Scientist: What part of the target does this binder cover?

Colleague: A patch of ferredoxin where cysteine-bearing loops meet short helices, largely uncharged with some acidic residues at its edges. Structures and binding outcomes here are all computed, and none has been checked by experiment.

Scientist: The target sequence is MAKVTHDKETCIGCGACASVCEKFWEMNDEEGKSVLKGAKKNPETGFEELEVESEEDIKCNQEAADSCPVNCIKVEK

The starting minibinder, our first parent, is SGLPERLVHSGDPRDRRLAARLADIYSAAAPRHKRTAAMLTRELARLGPASAGSPRYARARRERDMYARAVDQIRRWVAELRRLLNQ

Backbone model:
């Protein structure tokens, strides 16, 4: 079980996360930013948040986090 | 972060293919993000130094700096990914 967070304000929309982890990440062309599919917005931080369980899903999201040049994605165990 | 070294030398051919794909994605993104930083630089100039205390100016400056730092980072990643993949 891990929590994935996306600081959308910091996101620049480079496209790497969607290429690395298509299951969970897509690009929103209107905003120029990535979107964490199925996430809920934390009203206190504004971050998108999602819990993932399987080892494969955790790894996919960690790869997305590692690919972000501005470190806007975090995966917490 | 060491992302290029990790992907190219992980021993998994899927990671090596991903490294090649990322080099192409980052190469395509860098000029777009540089243009965005340039646009924000022009916006800051248009707003002028009298606006430097405003929230609008502060947001534009933060965004410009984010894009500039990102371009620097992904250019380094592209160079390293391509160097390692060519070896």
């Amino acid at each position: 079980m891990a929590k994935v967070t996306h600081d959308k304000e910091t996101c620049i929309g480079c496209g790497a996360c969607a290429s690395v982890c298509e299951k969970f990440w897509e690009m929103n062309d209107e905003e120029g930013k990535s979107v964490l599919k199925g996430a809920k917005k934390n009203p206190e931080t504004g971050f998108e948040e999602l819990e993932v369980e399987s080892e494969e899903d955790i790894k996919c999201n960690q790869e997305a986090a590692d690919s972000c040049p501005v470190n806007c994605i975090k995966v917490e165990k | 972060s060491g992302l290029p070294e990790r992907l190219v030398h992980s021993g998994d051919p899927r990671d090596r293919r991903l490294a090649a794909r990322l080099a192409d994605i980052y190469s395509a993104a860098a000029p777009r993000h540089k243009r965005t930083a340039a646009m924000l630089t022009r916006e800051l100039a248009r707003l002028g130094p009298a606006s430097a205390g405003s929230p609008r100016y502060a947001r534009a400056r933060r965004e410009r700096d984010m894009y500039a730092r990102a371009v620097d980072q992904i250019r380094r990643w592209v160079a390293e990914l391509r160097r390692l993949l060519n070896q």

Would you expect the substitutions L22E and Y67H to loosen its hold?

Colleague: Yes, the predicted hold is far looser. In the parent, helix 2's Leu22 rests against target Ala16 and Val20, and helix 3's Tyr67 against target Ile12. The variant finds no reliable binding position. Putting a charge against that nonpolar surface is probably costly, though His67 may share the blame.

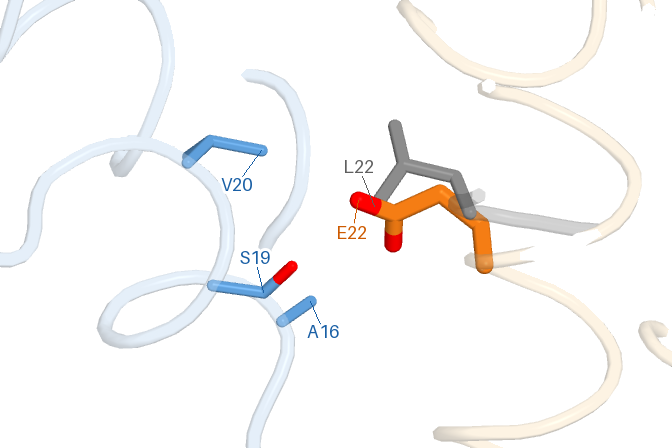
L22E beside target Ala16, Ser19 and Val20, with the old side chain gray, the new one orange and target residues blue. Throughout, dashed lines are the polar contacts of just the one model drawn; a bond that most other predictions lack is treated as absent in the text.

Scientist: Is a variant with R6I, A29F and I74V tighter or looser than the parent?

Colleague: Much looser, by prediction, with no dependable docking. Isoleucine cannot keep the salt bridge from helix 1's Arg6 to target Asp66. Phenylalanine may crowd target Cys14, where binder Ala29 fits, and valine shortens the side chain meeting target Pro69. Any of these could matter.

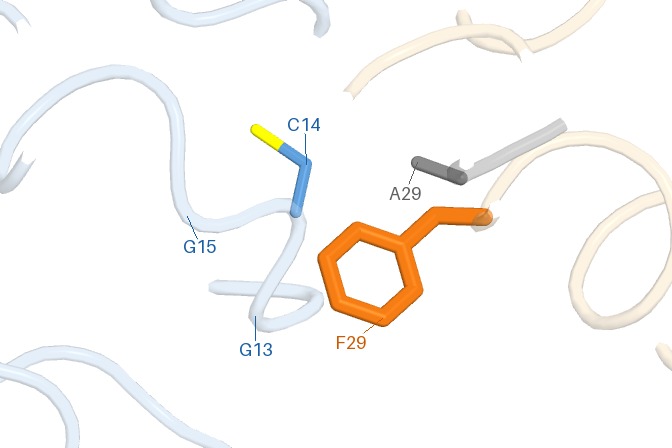
A29F near target Gly13, Cys14 and Gly15.

Scientist: Is binding impaired by M66P with W77Y?

Colleague: Yes, modelled binding suffers. Binder Met66 lies against target Thr10, whereas proline only grazes that loop and may distort helix 3. Binder Trp77 covers target Ser67, Cys68 and Pro69; tyrosine keeps just Ser67 and adds a hydrogen bond to the target's Asp66 backbone.

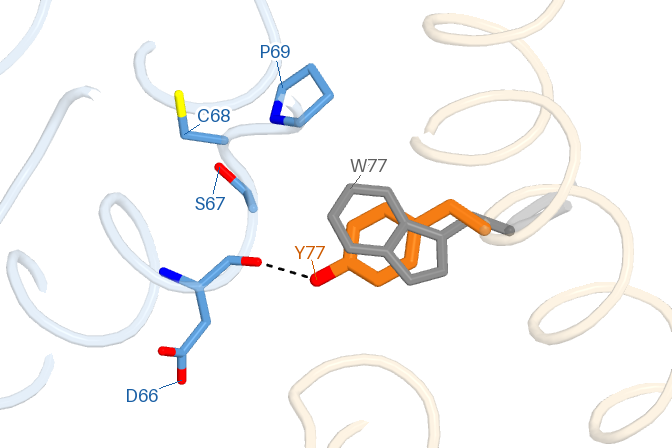
W77Y with target Asp66, Ser67, Cys68 and Pro69.

Scientist: Would L3V with I74Y loosen the grip?

Colleague: Yes, it is predicted to loosen. Helix 1's Leu3 touches target Asp66 and Ser67, but the shorter valine reaches only Asp66. Binder Tyr74 keeps target Pro69 and adds Cys14, so an extra contact doesn't guarantee a better variant.

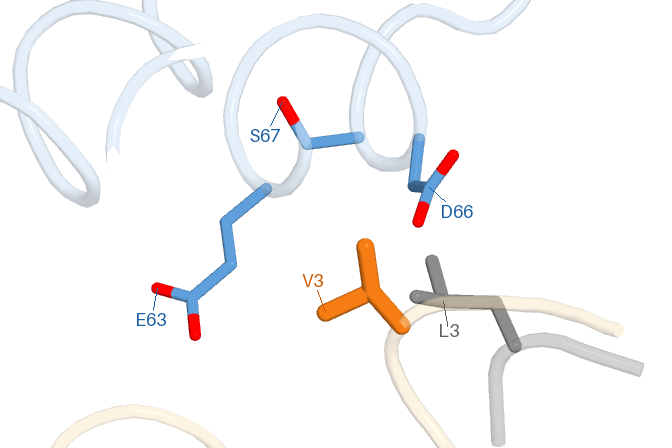
L3V beside target Glu63, Asp66 and Ser67.

Scientist: Tighter or looser with L3K and R32V?

Colleague: Looser, as computed. Binder Lys3 merely brushes target Asp66, despite their opposite charges, and Val32 loses arginine's faint contact with target Cys14. Binder Arg21 gains a hydrogen bond to the target's Ser19 backbone, but binder Ala70 loses its packing against Pro69. The lost packing may outweigh the new bond.

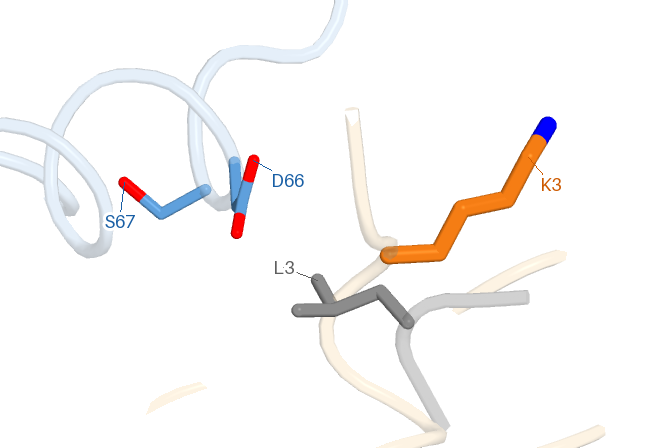
L3K near target Asp66 and Ser67.

Scientist: Do A29Y, R32I and R62Q impair binding?

Colleague: Yes, severely in the prediction. Binder Tyr29 touches target Gly13 as well as Cys14, Ile32 gives up a marginal contact with Cys14, and binder position 62 has no lasting contact either way. The contacts don't explain so large a drop.

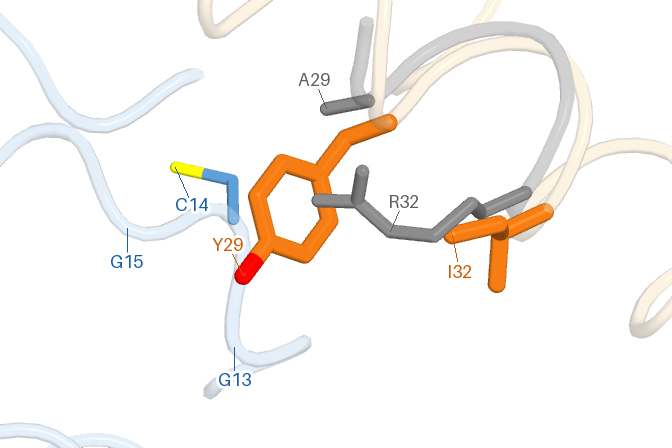
A29Y and R32I by target Gly13, Cys14 and Gly15.

Scientist: Should L18V with A29R weaken the hold?

Colleague: Yes, the modelled hold weakens. Binder Arg29 stays against target Cys14 and hydrogen-bonds to the Gly13 backbone. But shortening helix 2's Leu18 to valine nearly removes its contact with target Val20, and that hydrophobic loss may count for more.

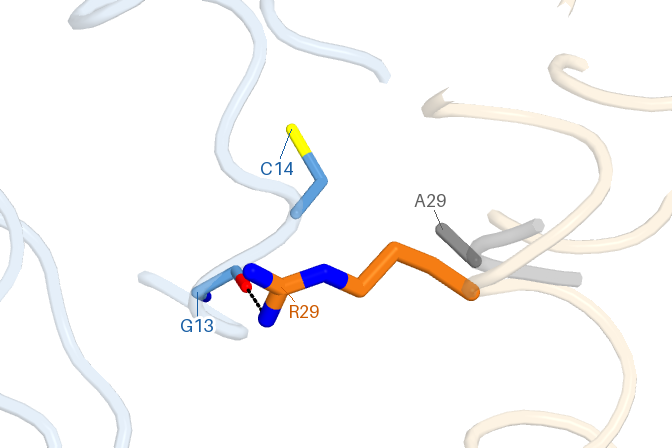
A29R with target Gly13 and Cys14.

Scientist: Does R6Q with Q73D give a tighter or looser binder?

Colleague: A far looser one is predicted, without a trustworthy bound position. Binder Gln6 lacks the charge to pair with target Asp66, and Asp73 replaces a glutamine lying against target Pro69. Both make the binder more negative, which may suit this acidic target poorly.

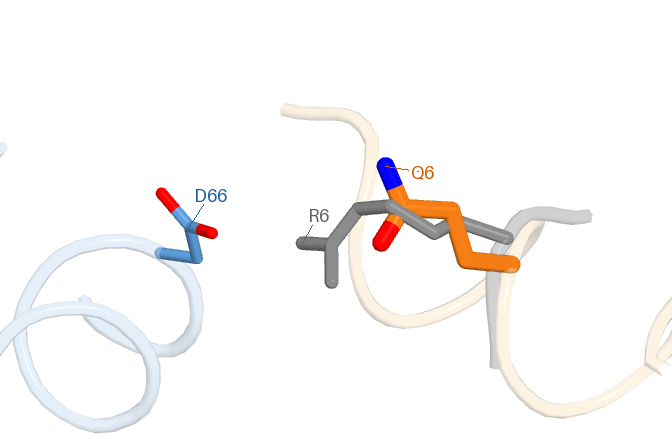
R6Q near target Asp66.

Scientist: Does binding suffer with R21L and Y67L?

Colleague: Yes, computed binding declines. Binder position 21 skims target Ser19 before and after, and Leu67 meets target Ile12 as tyrosine does. These contacts leave the decline unexplained.

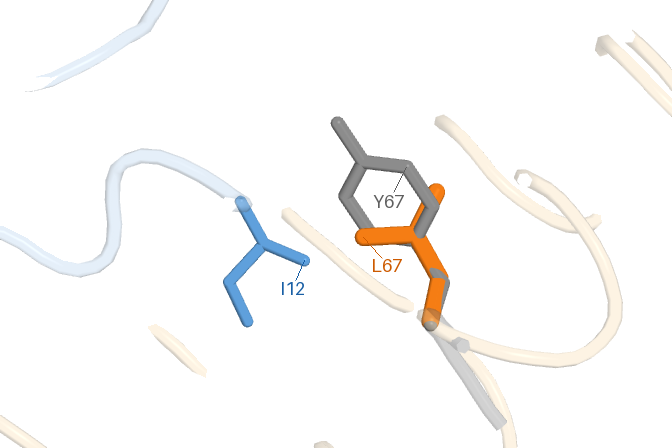
Y67L against target Ile12.

Scientist: Would you expect Y26R, A29R and R32G to loosen the hold?

Colleague: Yes, greatly in the prediction, and no convincing complex forms. Helix 2's Tyr26 lies against target Ala16 and hydrogen-bonds to the Ser67 backbone, a dual role arginine may not fill. Binder Arg29 also adds bulk by target Cys14, and Gly32 could destabilize the helix.

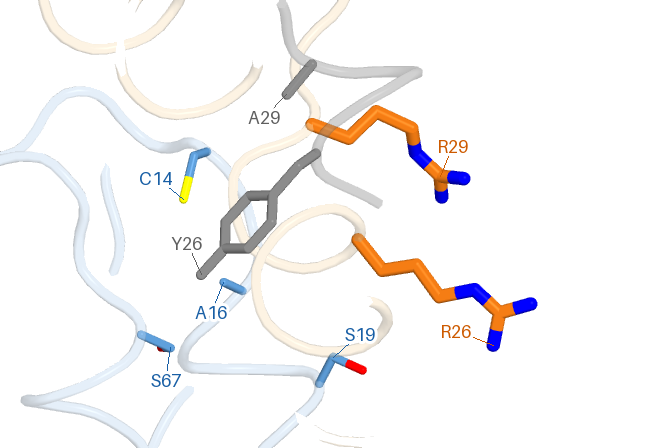
Y26R and A29R, overlaid on the parent's pose, with target Cys14, Ala16, Ser19 and Ser67.

Scientist: Is the R21V, I25V, Y26K variant tighter or looser?

Colleague: Predicted to be much looser, with its placement uncertain. In the parent, binder Arg21 grazes target Ser19, and Ile25 grazes Cys14, Gly15, Ala16 and Ser19. Losing binder Tyr26's ring and hydroxyl seems the likelier cause, though it isn't isolated.

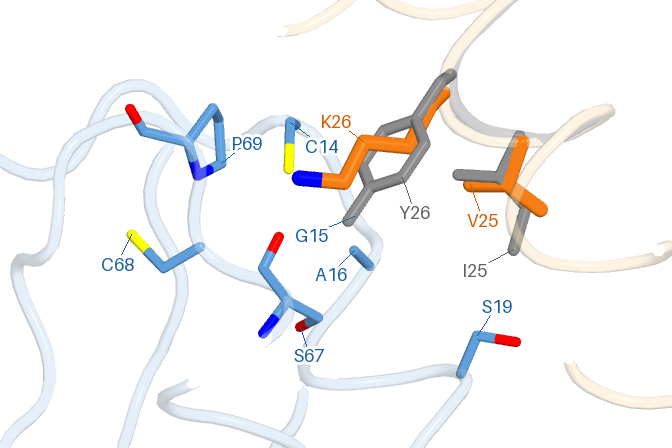
Y26K and I25V, overlaid on the parent's pose, near target Cys14, Ala16, Ser67 and Pro69.

Scientist: Is binding impaired by M39R and M66K?

Colleague: Not at all; predicted binding improves, and this becomes the parent. Where binder Met66 meets only target Thr10, lysine lies along Thr10, Ile12 and Val70 and hydrogen-bonds to the Glu9 and Thr10 backbone. Its hydrocarbon stem and amino tip can both be used, which plausibly explains the gain. Binder position 39 has no stable target contact either way, but could help indirectly.

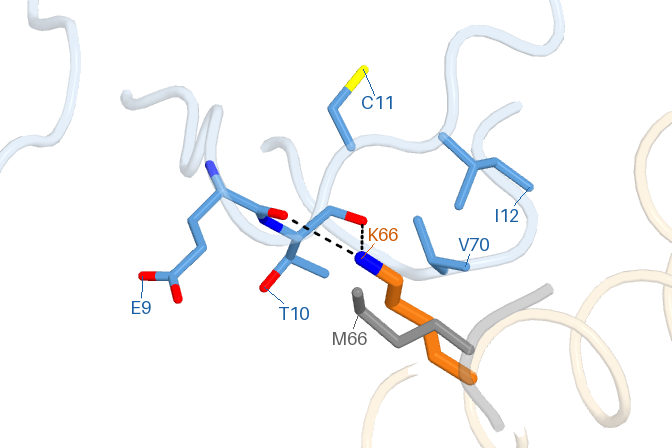
M66K with target Glu9, Thr10, Ile12 and Val70.

Scientist: Would Y26I with K66Q loosen that hold?

Colleague: Yes, the expected hold is far weaker, with no reliable docking. Binder Ile26 has no hydroxyl for the target's Ser67 backbone, and Gln66 is shorter than lysine and uncharged. Two hydrogen-bonding sites are probably disturbed together.

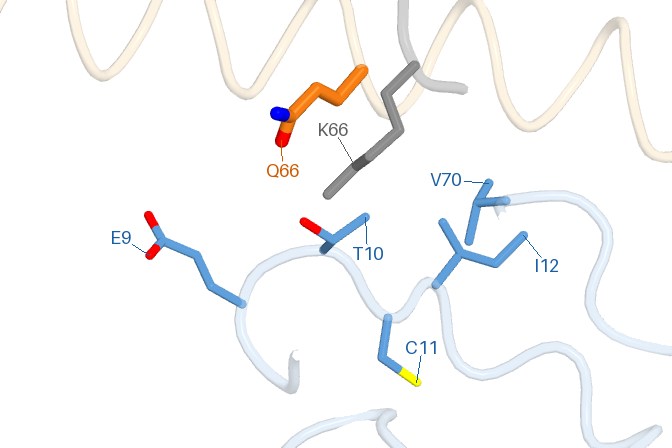
K66Q near target Glu9, Thr10, Ile12 and Val70.

Scientist: Tighter or looser with H33A and W77H?

Colleague: Neither; predicted affinity roughly matches the parent, which stays. Binder position 33 lets go of target Ile12, and position 77 of Ser67, Cys68 and Pro69. Meanwhile binder Leu3 picks up target Glu63, and Tyr26 picks up Cys14, perhaps compensating. Even a broad contact can be dispensable.

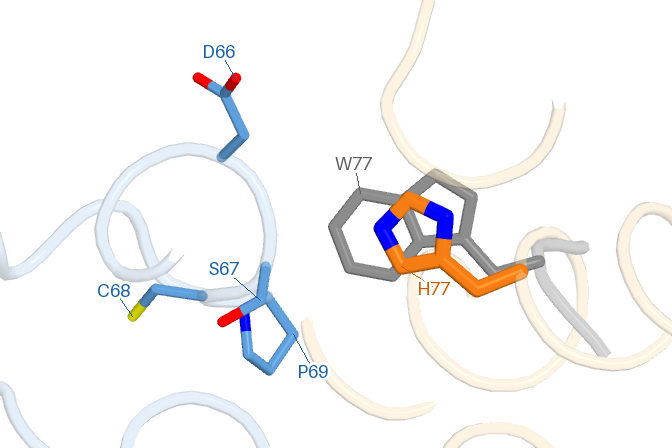
W77H beside target Asp66, Ser67, Cys68 and Pro69.

Scientist: Do R21N and L22R harm binding?

Colleague: Yes, badly, in a prediction that yields no settled complex. Binder Arg21 hydrogen-bonds to target Ser19 in this parent, and asparagine may fall short. Binder Arg22 brings charge to target Ala16 and Val20. Both charges have now fared poorly there, suggesting a need for a nonpolar residue, though neither comes alone.

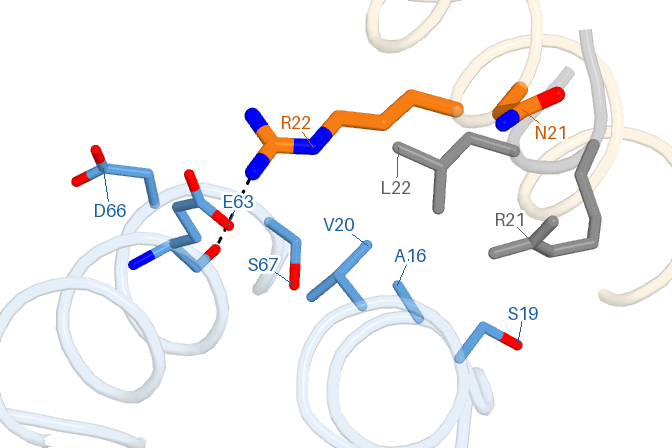
L22R and R21N near target Ala16, Ser19, Val20 and Asp66.

Scientist: Would you expect G2N, A28V and I74E to loosen the grip?

Colleague: No, the modelled grip tightens, and all three carry forward. Binder positions 2 and 28 make no consistent target contact, and Glu74 lies against target Pro69 as isoleucine does. Elsewhere, binder Arg32 and His33 gain hydrogen bonds to the backbone of target Gly13 and Ile12 respectively, and His33 regains contact with Cys14. Helix 2 may sit better, but no single substitution earns the credit.

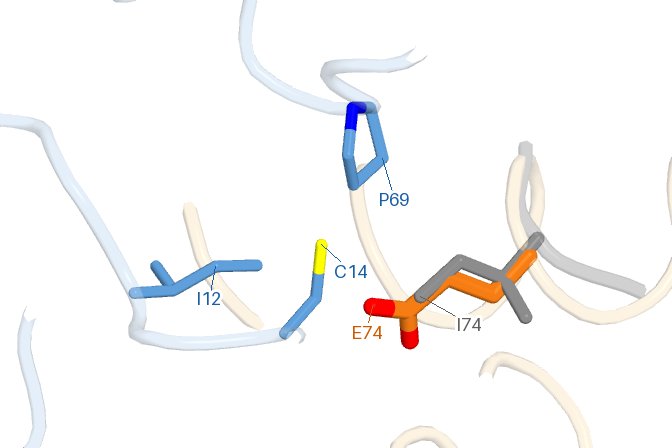
I74E with target Ile12, Cys14 and Pro69.

Scientist: Relative to that parent, is P4H with A29V tighter or looser?

Colleague: Tighter by prediction, so it becomes the parent. Binder Val29 keeps alanine's contact with target Cys14, perhaps filling the space better, while position 4 still has no lasting contact. Binder Leu3 gains target Glu63 and Leu18 gains Ser19, but Arg6 loses its salt bridge to target Asp66, and Arg21 its hydrogen bond to Ser19. Either substitution could drive this shift.

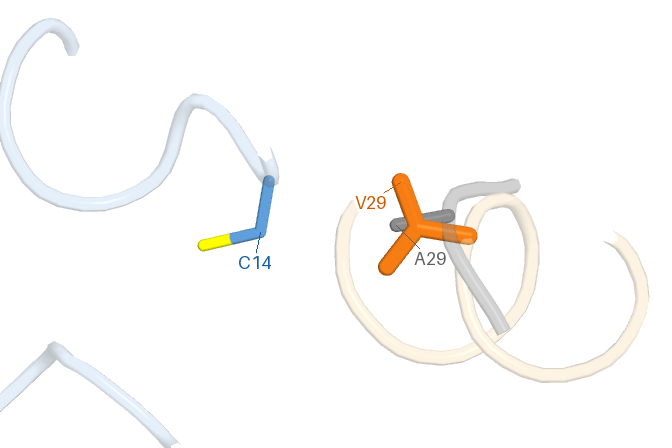
A29V against target Cys14.

Scientist: Is binding impaired by R6E and A70M?

Colleague: Yes, predicted binding falls sharply, with no credible bound position. The parent's Arg6 now pairs with target Glu63, although it also sits near the like-charged Lys59. Glutamate could suit Lys59 but would repel Glu63. Binder Ala70 only skims target Ile12, Pro69 and Val70, yet methionine may be too large there.

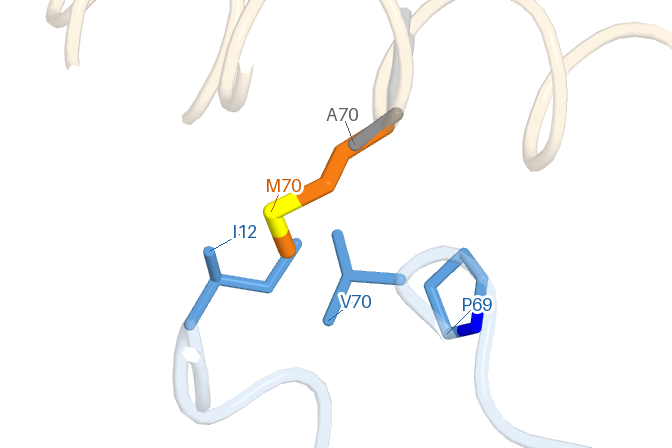
A70M, overlaid on the parent's pose, with target Ile12, Pro69 and Val70.

Scientist: Which design comes out best?

Colleague: The one carrying G2N, P4H, A28V, A29V, M39R, M66K and I74E. It is predicted to bind far better than the start, with a confidently modelled interface.

Its sequence is SNLHERLVHSGDPRDRRLAARLADIYSVVAPRHKRTAARLTRELARLGPASAGSPRYARARRERDKYARAVDQERRWVAELRRLLNQ

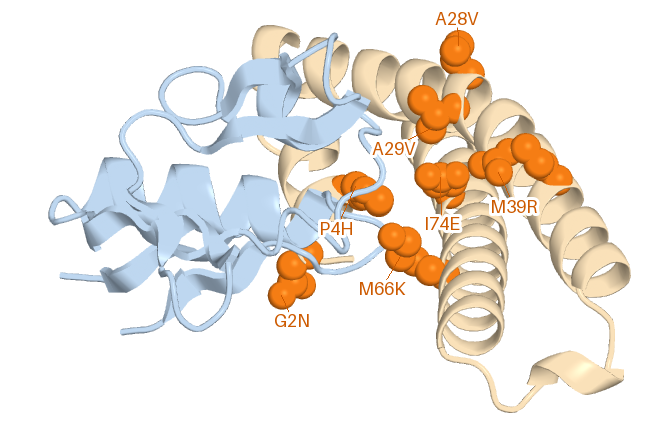
The final complex, with the target pale blue, the binder pale orange and side chains that differ from the start as orange spheres.

Scientist: So what does this target want from a binder?

Colleague: Substitutions come in groups, so each preference is an inference. The predictions favor nonpolar packing, with hydrogen bonds to the target's backbone. On binder helix 2, that means Leu22 against target Ala16 and Val20, Leu18 and Ile25 alongside, Tyr26 reaching the target's Ser67 backbone, and a compact residue such as Val29 on target Cys14.

On helix 3, they favor Lys66 at the target's Glu9 and Thr10 backbone, Tyr67 on target Ile12, a small residue at 70, and Gln73 and Glu74 around target Pro69. On helix 1, they favor Leu3 and a positive Arg6 by the target's acidic edge. Binder His33 and Trp77 make contacts but appear replaceable.

The things to avoid, by these predictions, are charge at binder position 22, loss of Tyr26 or Arg6, large side chains at 29 or 70, and proline at 66.